Designing a nanobody against Immunity protein 35

The target is Immunity protein 35 from Pseudonocardiaceae, or possibly one domain of it. The binding site consists mostly of loops, with some strand and helix residues alongside.

Target sequence: MEVTRADAVERARTALQDHYGKDLHDDELGTVVVQEELVEEYPAAWLVPFASEHFIRTGDLNYALVPSVLLVPKDGSPAHYPPSAIPVVEYLENVASGRTQWLG

Starting nanobody sequence: QVQLQESGGGLVQAGGSLRLSCAASGTISDIDLAGWYRQAPGKERELVAGINIYGLTFYADSVKGRFTISRDNAKNTVYLQMNSLKPEDTAVYYCAVLRVIGGDTRDRKVYWGQGTQVTVSS

This is the structural model for those sequences.
């Protein structure tokens, strides 16, 4: 049973609640939203972008989120932030080929 | 400490192209977000384009289809390719980077360059 696009969005939202609380809100950065229209599919995972509502509206770097992407593995493994040390596409290729395991 | 130096500005006729560069010095392997902003005299500074550590890009509506942001991690440089320039693109363009310190998203620093003038004549 492969994780669908809709499943990935919901799993990403749940993972964000672990960081930002049930209301998806940071006292300094504001409300956090999943950017569903920007979700990308890869062989091993969904790439699910998110941002603060304030940053989406204004472009103000002081309201940009870091990290700003979650990976949702298609095999049902936990959603996690990509490692920052390597490009995300390379990480995803390494997992898909069996060269590495999910690091989250 | 990160220092940013913009280059590539100047005077160009409408319809022309310019490529802005923003070279970062110091340790920049963990630049979390980079962006280009512009400010015309008497106007508020506005976001033009941004690129995050994962390569995702975003643009102001006024420049979509004409401007392209990119980064070269090996050179610690962020670029803005500006095509089909219009007189209303005339402004000082600033490079900015966001860096998260110590792994805590709230412990963060924004660095700004000094700006480079772009003037588009009709």

At the start, the target's loop residues G59, L61, A64 and V66 meet the binder's CDR1, CDR3 and framework, while CDR2 reaches P49, F55, S68, V69, P82 and V88. Numbering runs sequentially along each chain, not by an antibody scheme. All structures and binding effects here are computed, not measured in a laboratory.

Each mutant is made from the best design so far and compared with it. Substitutions are carried forward only where stated.

What does D32E do in CDR1, where the binder's aspartate rests against target V66? Predicted affinity is higher, and this becomes the best design so far. The longer glutamate still meets V66. Elsewhere, binder L56 gains contact with target E40, and binder R106 loses its salt bridge to target D26. These changes do not clearly explain the gain.

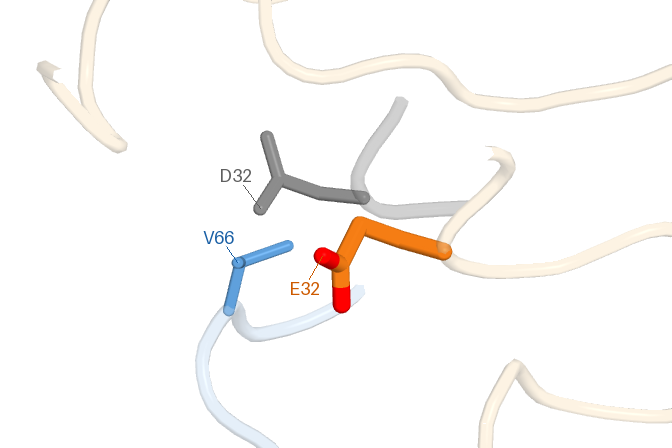
D32E beside target V66, with the old side chain gray, the new one orange and the target residue blue. These views use one predicted model apiece and draw its polar contacts as dashes; the text goes by what most predictions agree on, which may be fewer bonds.

What about L98M and R108L together in CDR3? Binder L98 grazes target L61, A64 and V66, while R108 hydrogen-bonds to the backbone of target L61, N62 and A64. The mutant is predicted to bind far more weakly and cannot be placed reliably on the target. A leucine side chain cannot make those hydrogen bonds, a plausible cause, though L98M may contribute.

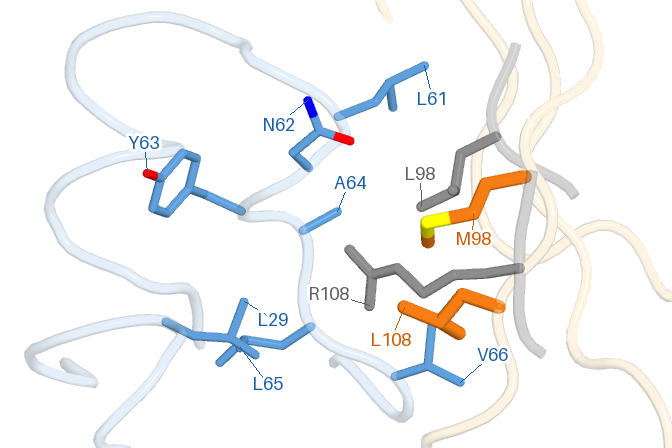
R108L and L98M with target L29, L61, N62, Y63, A64, L65 and V66.

How does R108H fare alone, putting histidine where the binder's arginine bonds to that loop backbone? Predicted affinity is much lower, with no dependable bound arrangement. Histidine can donate hydrogen bonds, but it is probably too short to reach the same backbone carbonyls.

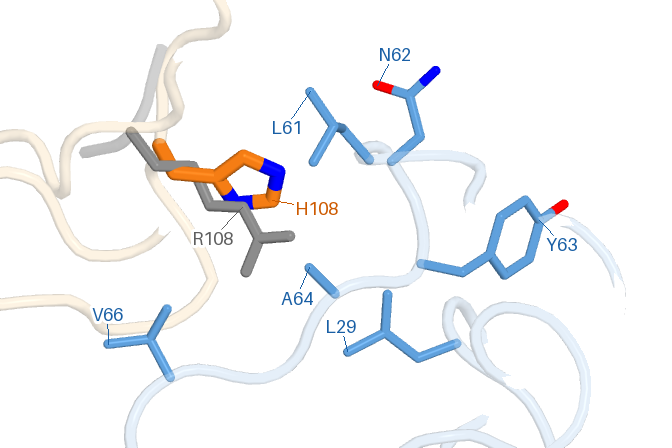
R108H with target L29, L61, N62, Y63, A64 and V66.

And R108Y, which swaps the same backbone-bonding arginine for tyrosine? It is predicted to bind much more weakly, and its placement is uncertain. Tyrosine reaches farther than histidine, but its hydroxyl likely cannot replace arginine's spread of hydrogen-bond donors.

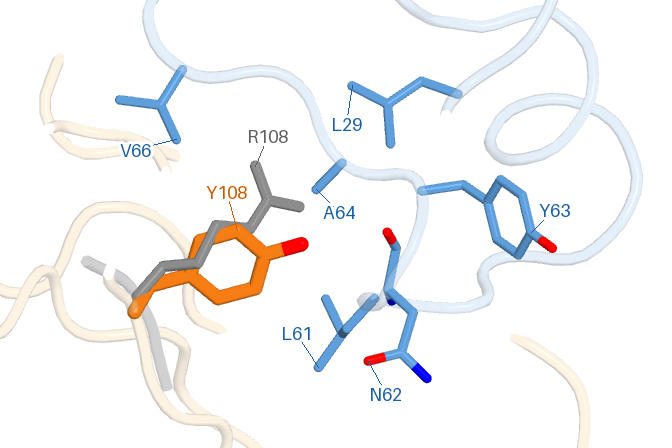
R108Y with target L29, L61, N62, Y63, A64 and V66.

What follows from T57F in CDR2, where the threonine only brushes target L38? Predicted affinity is far lower. F57 finds no stable partner on the target, although binder R106 gains salt bridges to target D26 and E28, and binder R108 gains contact with target L29. The contacts do not explain the loss; the substitution may disturb the shape of CDR2.

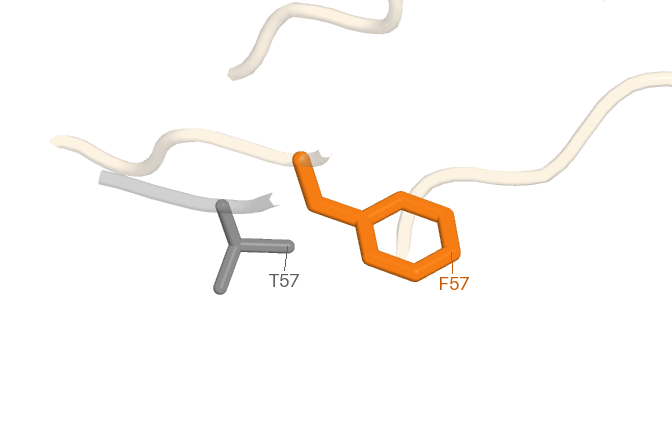
T57F, with no target residue near enough to be drawn.

What happens with L56R, at a CDR2 leucine lying against the target's strand residues E40 and P49? The mutant is predicted to bind far more weakly. Yet R56 keeps the P49 contact, forms a salt bridge with E40 and hydrogen-bonds to the backbone of target L38. Perhaps these bonds do not repay the cost of confining a long, charged side chain and stripping away its water.

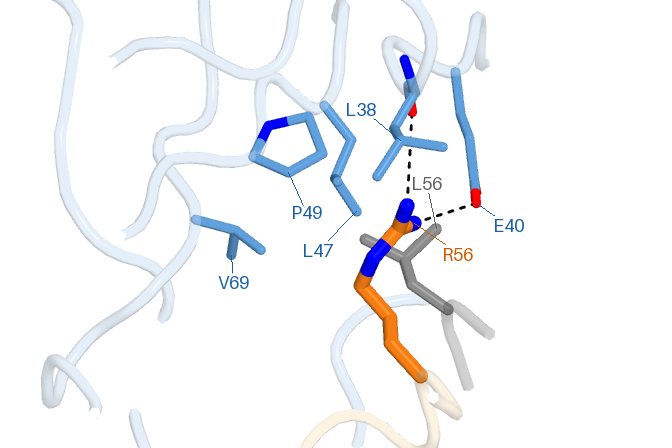
L56R with target L38, E40, L47, P49 and V69.

How does the design respond to T105R, at a CDR3 threonine touching target V66? Predicted affinity is about unchanged, and the substitution is not kept. R105 only skims target H19 and V66, suggesting an edge position where a long side chain can escape into solvent.

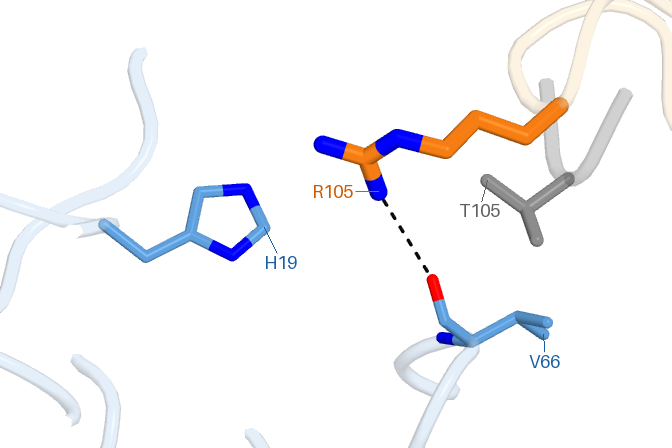
T105R with target H19 and V66.

What comes of pairing Y54W with R108E? Binder Y54 in CDR2 nestles against target V69, P82 and V88, and R108 bonds to the backbone of target L61, N62 and A64. Predicted affinity is much lower, and no trustworthy complex emerges. Glutamate's carboxylate cannot donate hydrogen bonds to carbonyls, which could account for the loss. The effect of tryptophan alone is unknown.

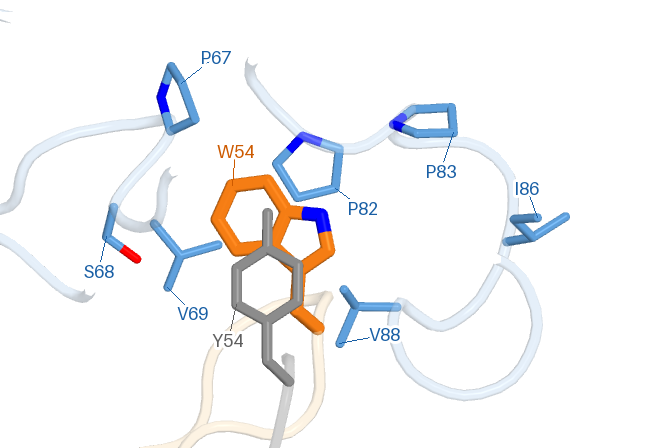
Y54W with target P67, S68, V69, P82, P83, I86 and V88.

What does L33I do in CDR1, where the leucine touches target F55 and L61? This mutant is predicted to bind more tightly and becomes the best design so far, adding L33I to D32E. I33 keeps L61 but gives up F55, while binder L98 now sits firmly against L61. Moving the side chain's branch nearer the backbone may let these hydrophobic residues fit together better.

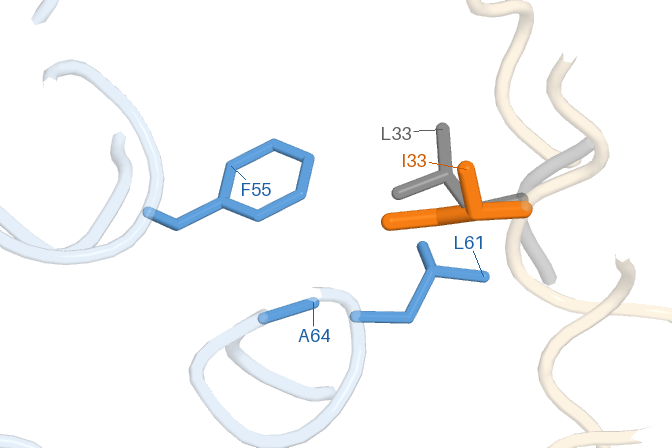
L33I with target F55, L61 and A64.

What about T57I with A96M, where binder T57 lightly touches target L38 and A96, at the base of CDR3, grazes target L61? Predicted affinity is far lower, with no reliable binding geometry. Methionine may crowd the space near L61, or isoleucine may unsettle CDR2; this mutant cannot separate the two.

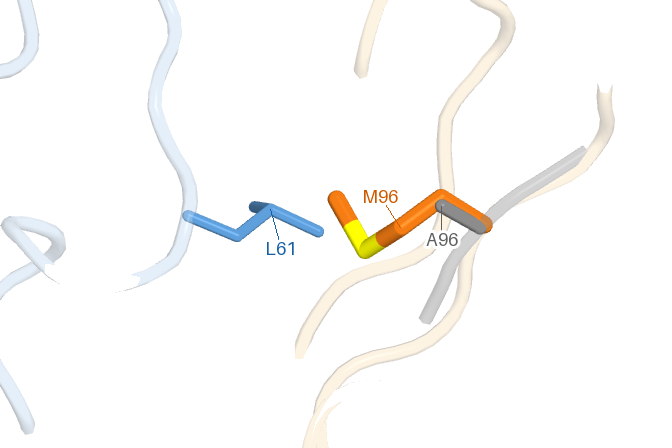
A96M near target L61, with the mutant laid onto the earlier design's pose.

How does L98S fare, at the binder leucine that now lies against target L61? It is predicted to bind much more weakly, and its position on the target is unresolved. Small, polar serine probably leaves a gap in the hydrophobic surface around L61.

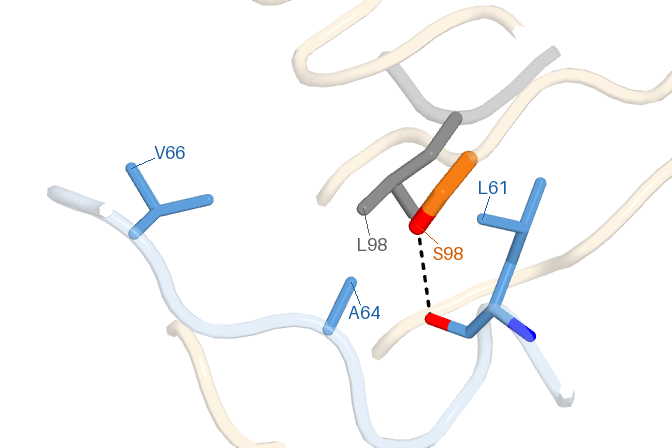
L98S with target L61, A64 and V66.

What if L56R is combined with A96L? Binder L56 now contacts target E40, L47 and P49, while A96 just reaches target L61. Predicted affinity is much lower, and the complex cannot be modelled with confidence. L56R was already unfavorable alone in an earlier design, so the part played by A96L is unclear.

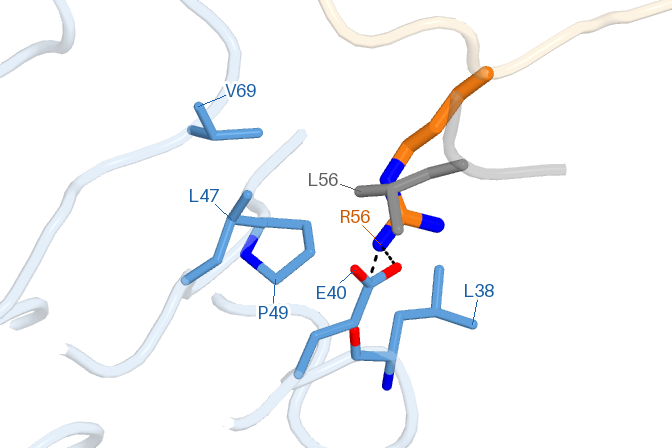
L56R with target L38, E40, L47, P49 and V69.

What does A96W do by itself, at the same alanine bordering target L61? The mutant is predicted to bind far more weakly, without a convincing bound position. There is probably no room for tryptophan, a reading that also fits the methionine and leucine double mutants.

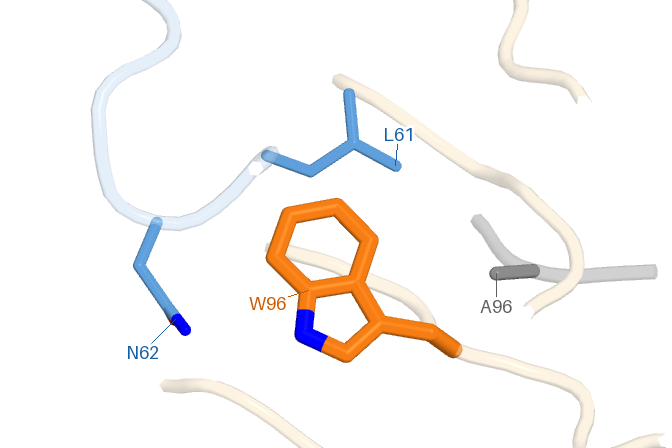
A96W with target L61 and N62.

And L56M, replacing the binder leucine that meets target E40, L47 and P49? Predicted affinity stays about the same, so leucine is retained. Methionine touches the same residues, and binder V110 gains contact with target N62. An uncharged, hydrophobic side chain of similar size seems to serve equally well.

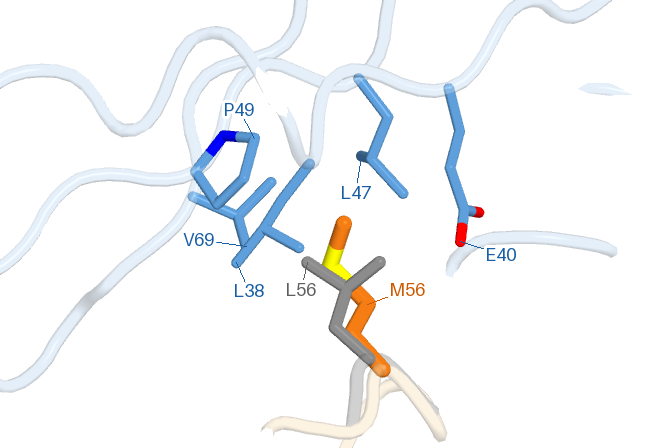
L56M with target L38, E40, L47, P49 and V69.

What results from I33T with R108Y, where binder I33 leans on target L61 and R108 bonds to the backbone of L61, N62 and A64? Predicted affinity is far lower, and no clear binding mode appears. R108Y alone caused a large loss earlier and may suffice here, so little can be concluded about I33T.

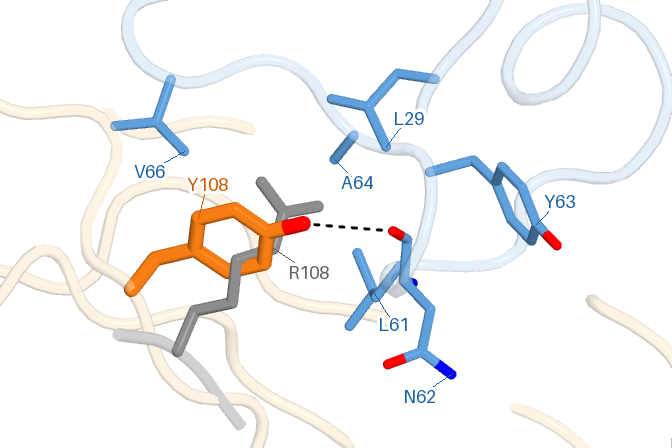
R108Y with target L29, L61, N62, Y63, A64 and V66.

How do L56V and T105P fare together, where binder L56 meets target E40, L47 and P49, and T105 touches target V66? The mutant is predicted to bind more tightly, and both substitutions are kept. V56 contacts target L38 and P49, P105 stays against V66, and binder R108 loses its hydrogen bond to N62. Compact valine may suit this surface, and proline may stiffen CDR3 in a useful shape, but neither can be credited separately.

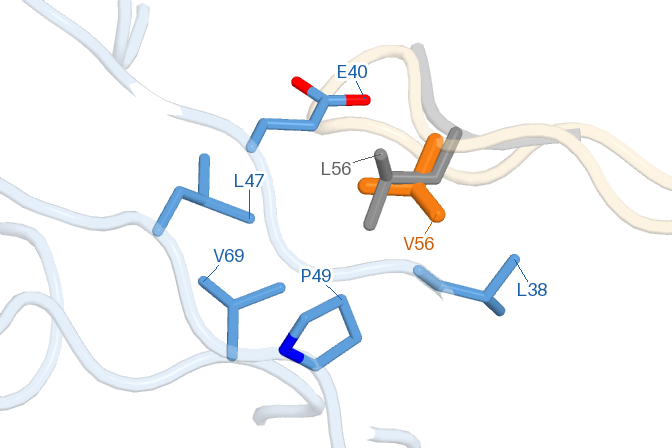
L56V with target L38, E40, L47, P49 and V69.

The best design overall carries D32E, L33I, L56V and T105P. Its predicted affinity is far higher than that of the starting nanobody, and its interface is modelled with confidence.

Final sequence: QVQLQESGGGLVQAGGSLRLSCAASGTISDIEIAGWYRQAPGKERELVAGINIYGVTFYADSVKGRFTISRDNAKNTVYLQMNSLKPEDTAVYYCAVLRVIGGDPRDRKVYWGQGTQVTVSS

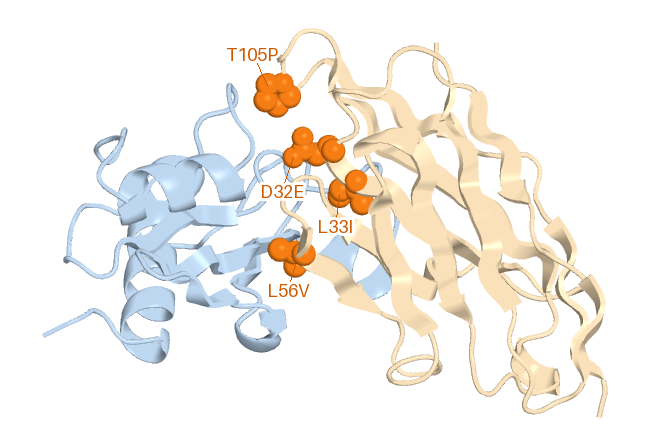
The whole final complex, with the target pale blue, the binder pale orange and the side chains that differ from the start as orange spheres.

What, then, does this target want from a binder? The predictions favor a close hydrophobic fit around two target loop residues: L61, met by binder I33, L98 and V110, and V66, met by V100 and P105 along with E32. They also favor arginine at binder position 108, hydrogen-bonding to the backbone of target L61 and A64. Every mutant lacking that arginine is predicted to bind far more weakly.

In CDR2, the predictions favor a modest, uncharged, hydrophobic side chain at 56, against target P49. The binder's aromatic Y54 covers target V69, P82 and V88, and F58 meets target F55. From the framework, Y37 hydrogen-bonds to the backbone of target G59 and L47 rests against it. None of these four is varied alone, so their preferences remain open.

The predictions argue against bulk at binder position 96, a small polar residue at 98, arginine at 56 and a large hydrophobic residue at 57. Extra salt bridges are no guarantee of higher predicted affinity here. The gains come from small adjustments of side-chain shape that preserve the main hydrophobic contacts and the arginine's hold on the target's backbone.